# Varying a minibinder against a universal stress protein

The target is a universal stress protein, or possibly one domain of it, and the binder is a 63-residue miniprotein.

Target sequence: MGKRGSALHVVVGVDGSPSSHAALRWAVQYAELIGGDVVAVAAWELPWAYGWSAPAVDPTFDRTIAEQGLVNQVHEVLGESGAARVRKRLVKGNPVEVLLSEAEGAKALVVGSRGMGGFRRTLLGSVSQQCALHATCPVVIVRATVEVTDSGTQAE

Starting binder: HNYKVYIYLEMIFITPEGMTLIIALRSLDEYREEARLFKEMYRRKGEVGYIKRLRRVTVLQPQ

The two are predicted to dock like this:
Amino acid sequence: MGKRGSALHVVVGVDGSPSSHAALRWAVQYAELIGGDVVAVAAWELPWAYGWSAPAVDPTFDRTIAEQGLVNQVHEVLGESGAARVRKRLVKGNPVEVLLSEAEGAKALVVGSRGMGGFRRTLLGSVSQQCALHATCPVVIVRATVEVTDSGTQAE
Amino acid sequence: HNYKVYIYLEMIFITPEGMTLIIALRSLDEYREEARLFKEMYRRKGEVGYIKRLRRVTVLQPQ
Repeated sequence: MGKRGSALHVVVGVDGSPSSHAALRWAVQYAELIGGDVVAVAAWELPWAYGWSAPAVDPTFDRTIAEQGLVNQVHEVLGESGAARVRKRLVKGNPVEVLLSEAEGAKALVVGSRGMGGFRRTLLGSVSQQCALHATCPVVIVRATVEVTDSGTQAE
Repeated sequence: HNYKVYIYLEMIFITPEGMTLIIALRSLDEYREEARLFKEMYRRKGEVGYIKRLRRVTVLQPQ
């Protein structure tokens, strides 16, 4: 598994949330400044891996959907040329463990302030807080602006 | 009950686009390097300010 050859790179967590998409855009800008690569990481877990006795669900199918979702998100956020410059990694496991592991040796770990779910206006999401506490590199937490009063505009 | 206190340096940065960046740093060297990079990144009229502070996070742990 010698995929990690670059010495200078930025890891960004992508989970479909607006803050993770803002994090992805920001990570690309940061990486361009430092002349490094961007690795977009998504974590995925199989529901039946928790002891569920669900009907036989093909794990390869679930992984394929998750992988396509990551690719699609990166393309949506960055456009085709931007997405081509970002490495995409789908990694099985708990999001915090995956991100911390992938960020070993990185210049920085970039995450959204909140993931999918959790309450707005409260604290940082558990993923971002745990990354801030435990990462071995700087952690940049990107928080979308509070909803603007302007109708249907840009930020989240 | 036991608890664990985490202490880290935090830089809070608001971009020209209105995003809030919270940067968790564990040393003054990391702070200096990231502050330099962020300043370079946003060289257009640094109406971009930031706040440096020491964060304490207390986590209650099971016995």

The site centers on a target strand, V139 to R143, which pairs with the binder's second strand. On one side, a target helix carrying W26, Q29, Y30 and L33 meets the binder's helix. On the other, target L133 and H134 meet the binder's sheet.

All structures and binding effects here come from computation, with nothing measured. Each design is built from the best so far, called the reference, and compared with it.

## Design 1: Y6→E, M19→H, M41→Y

Binder Y6 rests on target L133 and H134, binder M19 grazes the region around target V142, and binder M41 lies against target W26, Q29 and Y30.

Predicted affinity is about the same, so the start remains the reference. E6 keeps only faint contact, while H19 and Y41 form hydrogen bonds to target T145 and Q29, respectively. Binder T20 loses its backbone bond to target R143. Gains and losses may cancel.

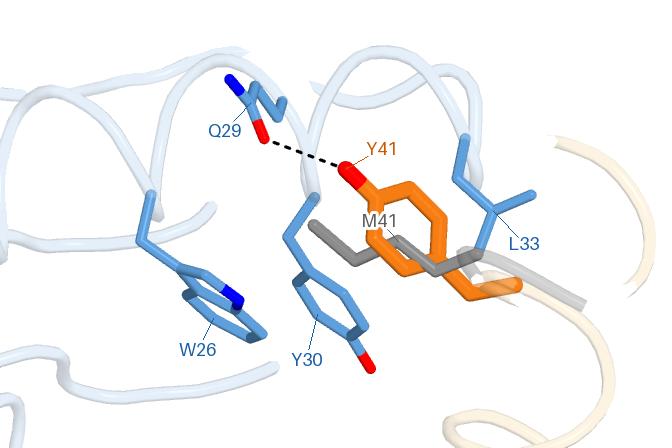
M41→Y beside target W26, Q29, Y30 and L33, with the old side chain gray, the new one orange and target residues blue. The close-ups each come from a single predicted structure, whose polar contacts are dashed; only those that persist from model to model count as bonds in the text.

## Design 2: I22→V

Binder I22, in the second strand, shares a backbone hydrogen bond with target I141.

Computed binding holds steady, and the change is not kept. V22 retains the bond and packs against target I141, although binder R26 loses its bond to target A135. Either β-branched side chain probably supports the strand pairing.

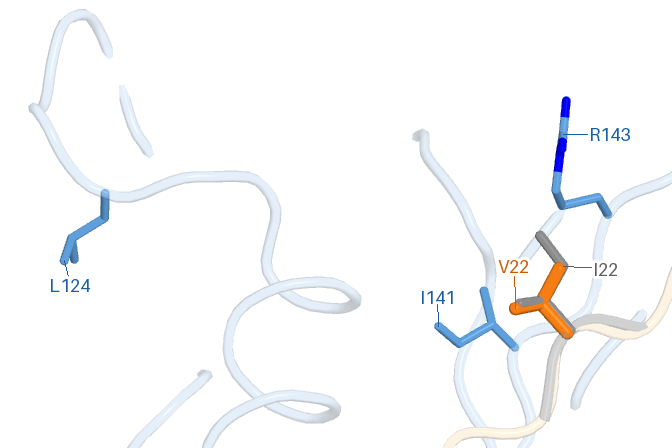
I22→V beside target L124, I141 and R143.

## Design 3: Y6→W, A24→L, R26→T

Binder Y6 touches target L133 and H134. Binder A24 sits against target A132 and pairs with the backbone of V139, while binder R26, in a loop, bonds to the backbone of target A135.

The combination is predicted to impair binding and is dropped. W6 and L24 keep the old contacts, and L24 also reaches target I141, but T26 has no lasting contact. Losing arginine or crowding position 24 could be responsible.

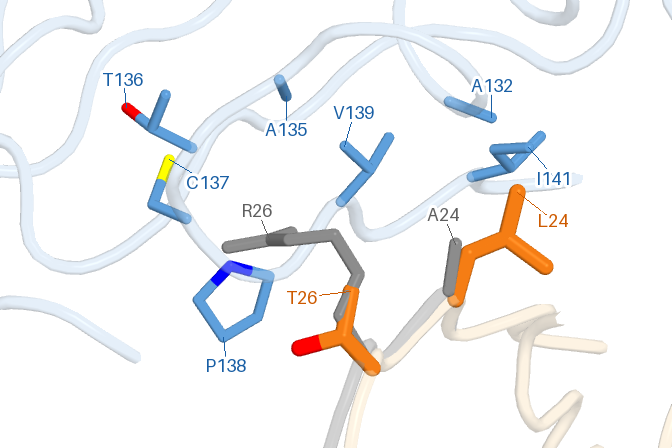
A24→L and R26→T with target A132, A135, V139 and I141.

## Design 4: A24→I, R26→F

Larger hydrophobic bulk goes to binder position 24, where alanine contacts target A132 and V139. An aromatic ring replaces binder R26, the partner of target A135.

The result is a large predicted loss, and the reference stays. The binder cannot be placed reliably, so there are no new contacts to interpret and neither change can be singled out.

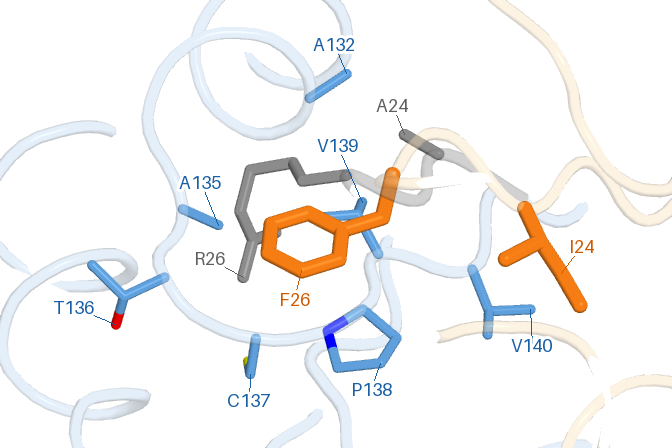
A24→I and R26→F with target A132, A135, P138 and V139.

## Design 5: R26→M, F38→M

Binder R26 bonds to target A135, and F38, on the binder's helix, nestles among target W26, Y30 and V140.

Computed binding goes down sharply, and both changes are discarded. No dependable arrangement of the complex emerges. Methionine offers neither arginine's charge nor phenylalanine's flat ring, and either absence might matter.

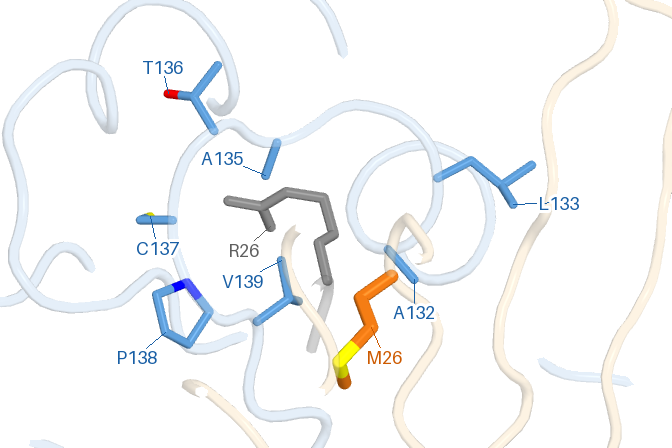
R26→M, with the variant laid onto the earlier design's pose, near target A132, A135, T136 and P138.

## Design 6: K45→Q

K45, at the end of the binder's helix, has no consistent partner on the target.

Predicted affinity is essentially unchanged, and the reference keeps lysine. Q45 finds no steady partner either, which may explain the tolerance. Elsewhere, binder R26 gains a bond to the backbone of target L133.

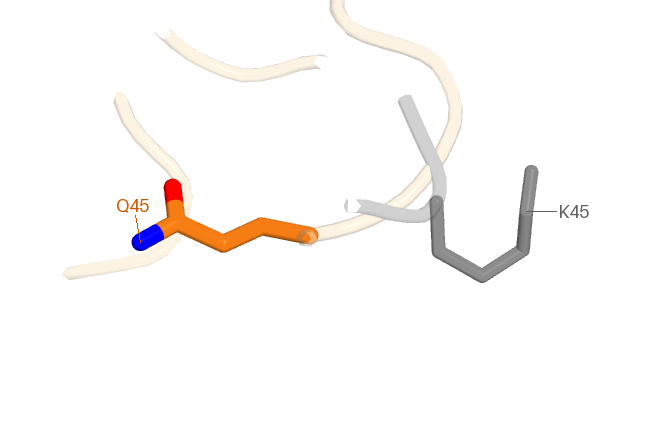
K45→Q, with no target residue close enough to be drawn.

## Design 7: R26→I

This time binder R26, with its bond to the backbone of target A135, is replaced alone.

The change is expected to hurt binding severely and is not kept. The binder's placement becomes uncertain. Design 2 lost the same bond at no evident cost, so that bond is an incomplete explanation. Every design so far with a hydrophobic residue here lacks a reliable pose, while the threonine design has one, which suggests this loop prefers a polar side chain.

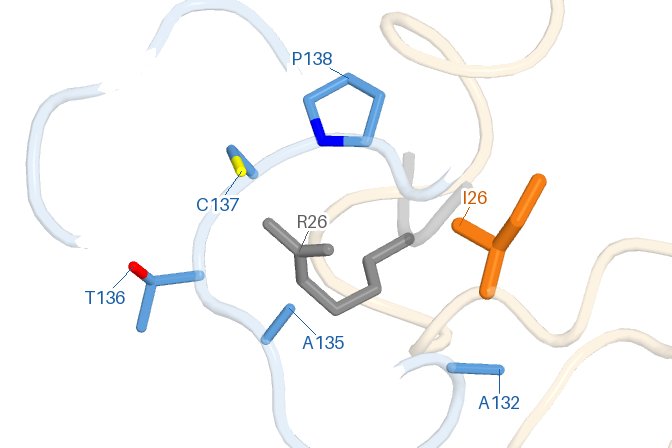
R26→I, with the variant laid onto the earlier design's pose, near target A132 and A135 to P138.

## Design 8: E30→S

E30, early in the binder's helix, leans on target P138.

Predicted affinity is much lower, so glutamate stays. S30 hardly reaches the proline, while binder I22 gains contact with target I141. Serine may be too short or may weaken the helix, but the contacts alone do not explain so large an effect.

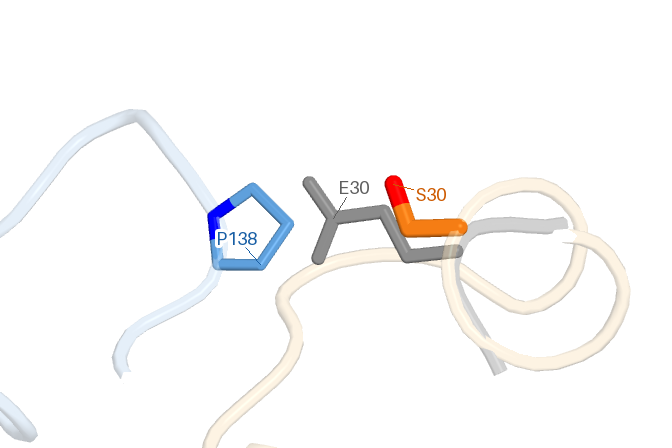
E30→S beside target P138.

## Design 9: I23→V

Binder I23, in the middle of the paired strand, presses against target V140.

This change is predicted to improve binding, and the design becomes the reference. V23 still touches target V140, and binder L21 now does too. Trimming one carbon while keeping the β-branch may let the strands settle together more closely.

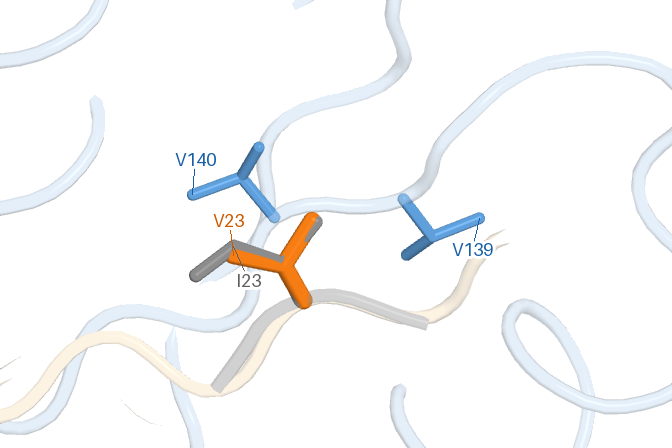
I23→V beside target V139 and V140.

## Design 10: E34→T

E34, on the binder's helix, makes a hydrogen bond to target Y30, forms a salt bridge with target K107 and touches target P138.

Computed binding stays level, and the reference stands. T34 holds none of these contacts, while binder R26 gains one with target T136. Exposed polar interactions may contribute little here because water competes for the same groups.

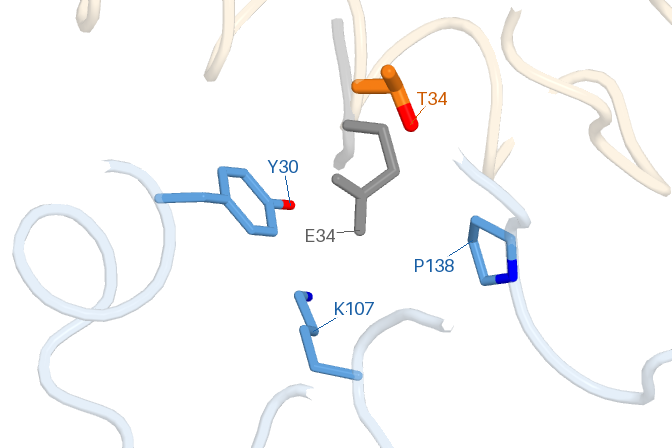
E34→T with target Y30, K107 and P138.

## Design 11: L21→W, E34→T

Binder L21 lies in a hydrophobic patch formed by target W26, V140 and V142. Binder E34 engages target Y30, K107 and P138.

The pair gives a predicted gain and is carried forward. W21 packs against target W26, V142 and R143 and bonds to the R143 backbone, while T34 only skims the target. Binder R44 and K45 now reach target L33 and Q29, respectively, though binder T20 loses its backbone bond. Since E34→T alone was neutral, tryptophan probably helps in this background, perhaps through its broad ring and hydrogen bond donor.

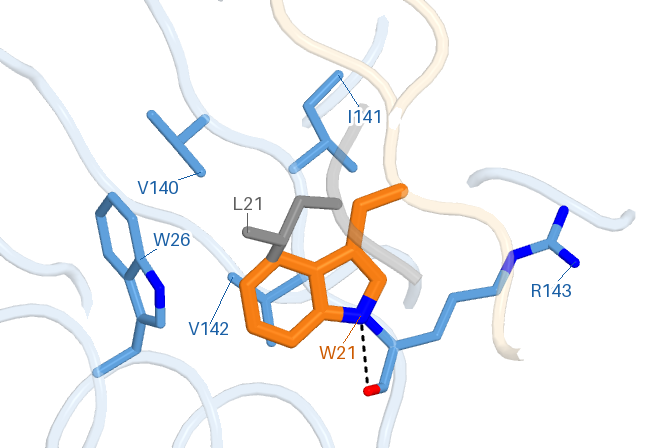
L21→W with target W26 and V140 to R143.

## Design 12: Y6→S, L37→V, Q61→W

Binder Y6 covers target L133 and H134, and binder L37 meets target Y30, L33 and I34. In this reference, Q61 on the binder's third strand bonds to target Q130 and H134.

A large predicted loss follows, and the changes are dropped. S6 loses steady contact and W61 trades the hydrogen bonds for packing against target L133, while V37 keeps its partners. This points tentatively to positions 6 and 61, although neither is isolated.

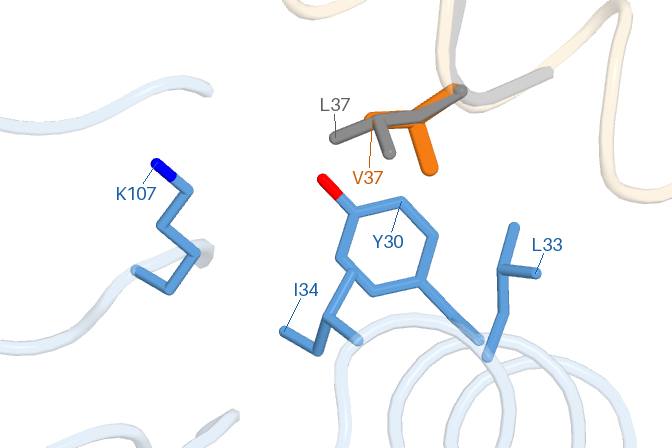
L37→V with target Y30, L33, I34 and K107.

## Design 13: E40→D, Q61→N

Each side chain is shortened by one carbon. Binder E40 rests on target L33, and binder Q61 bonds to target Q130 and H134.

Together the changes are predicted to impair binding greatly, so neither is kept. D40 only brushes target L33, as N61 does target Q130. The functional groups are the same, so lost reach is a plausible cause at one or both positions.

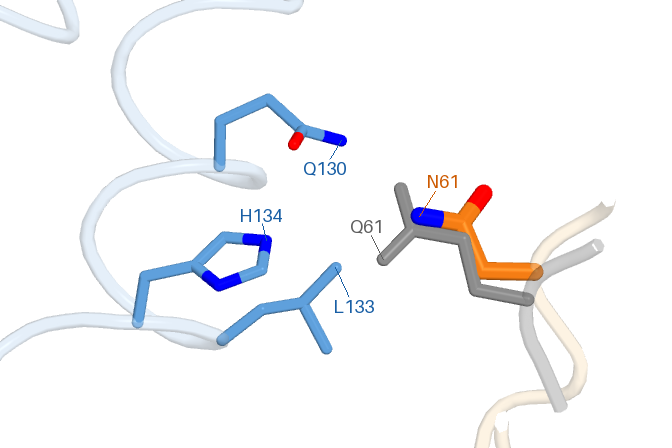
Q61→N with target Q130, L133 and H134.

## Design 14: F38→Q, M41→T

Binder F38 and M41 both lie against target W26 and Y30. The former also touches target V140, and the latter target Q29.

Computed binding goes far down, and the reference is retained. No trustworthy pose is found. Polar replacements probably cover the target's aromatic patch poorly, though their separate effects are unknown.

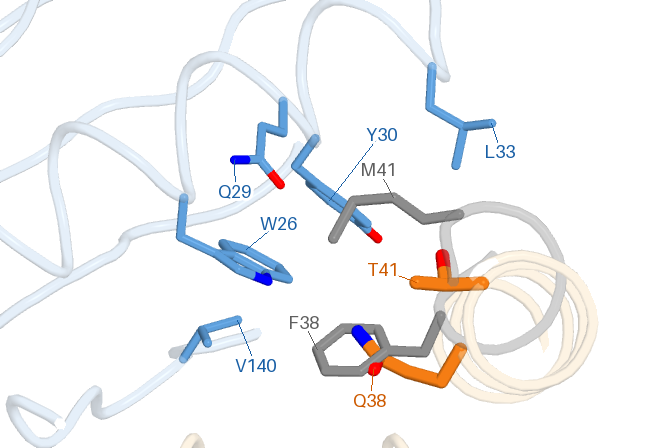
F38→Q and M41→T, with the variant laid onto the earlier design's pose, near target W26, Q29, Y30, L33 and V140.

## Design 15: A24→Y, E30→I, Q61→N

Binder A24 contacts target A132 and V139, binder E30 touches target P138, and binder Q61 bonds to target Q130 and H134.

Predicted affinity is far lower, and the design is set aside. The binder adopts a different pose, with Y24 pairing to the backbone of target I141 and touching target L123 and R143. I30 still meets target P138, but N61 has no steady partner. Tyrosine may be too large for alanine's place and so shift the strand, although the other changes could contribute.

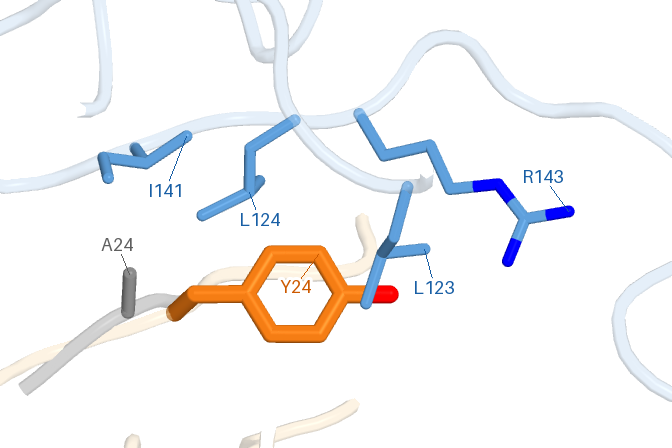
A24→Y, with the old binder laid onto the new pose, near target L123, L124, I141 and R143.

## Design 16: W21→L, K45→Q, E47→K

Binder W21 contacts target W26, V142 and R143, and binder K45 bonds to target Q29. E47, in a binder loop, has no regular contact.

The set is expected to help binding and becomes the reference. L21 returns to target W26, V140 and V142, Q45 keeps the bond to target Q29, and K47 remains unengaged. Binder M19 now packs against target W26 and V142, and binder T20 regains its backbone bond to target R143. Leucine may leave these neighbors more room in this background, but the altered charges could also matter, so no single change earns the credit.

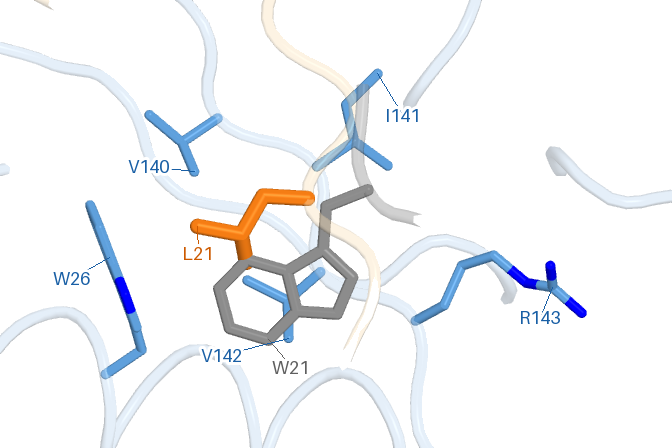
W21→L with target W26 and V140 to R143.

## The resulting binder

Design 16 is the best overall, with much higher predicted affinity than the start. It carries I23→V, E34→T, K45→Q and E47→K.

Final binder: HNYKVYIYLEMIFITPEGMTLIVALRSLDEYRETARLFKEMYRRQGKVGYIKRLRRVTVLQPQ

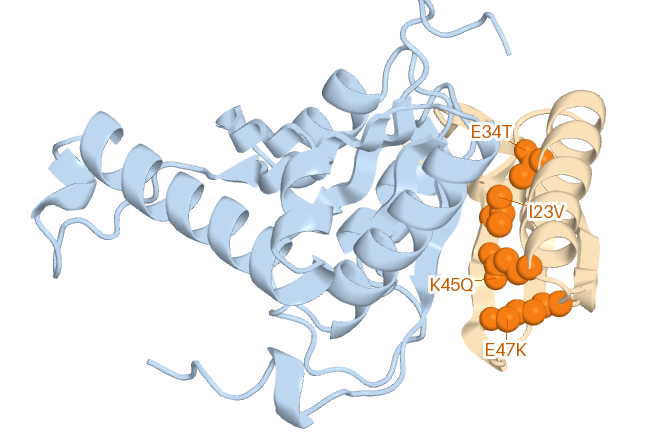
The whole final complex, with the target pale blue, the binder pale orange and side chains that differ from the start as orange spheres.

## What this target wants

The predictions favor a binder strand, positions 20 to 24, whose backbone pairs with target V139 to R143. Along it, they favor a sizable hydrophobic residue at 21 (leucine or tryptophan, depending on context), isoleucine or valine at 22, valine at 23 and probably a small residue at 24.

On the binder's helix, they favor hydrophobic L37, F38 and M41 over target W26, Y30 and L33. An aromatic residue at binder position 6 and long side chains at 40 and 61 also appear useful. All of this evidence comes from combined changes, and Q61 is not among the final contacts. Binder position 34 can do without its salt bridge, and 45 accepts lysine or glutamine.

The clearest warnings concern binder R26 and E30, beside the target loop from A135 to P138. The predictions favor keeping both, and avoiding a hydrophobic residue at 26 or a side chain as short as serine at 30.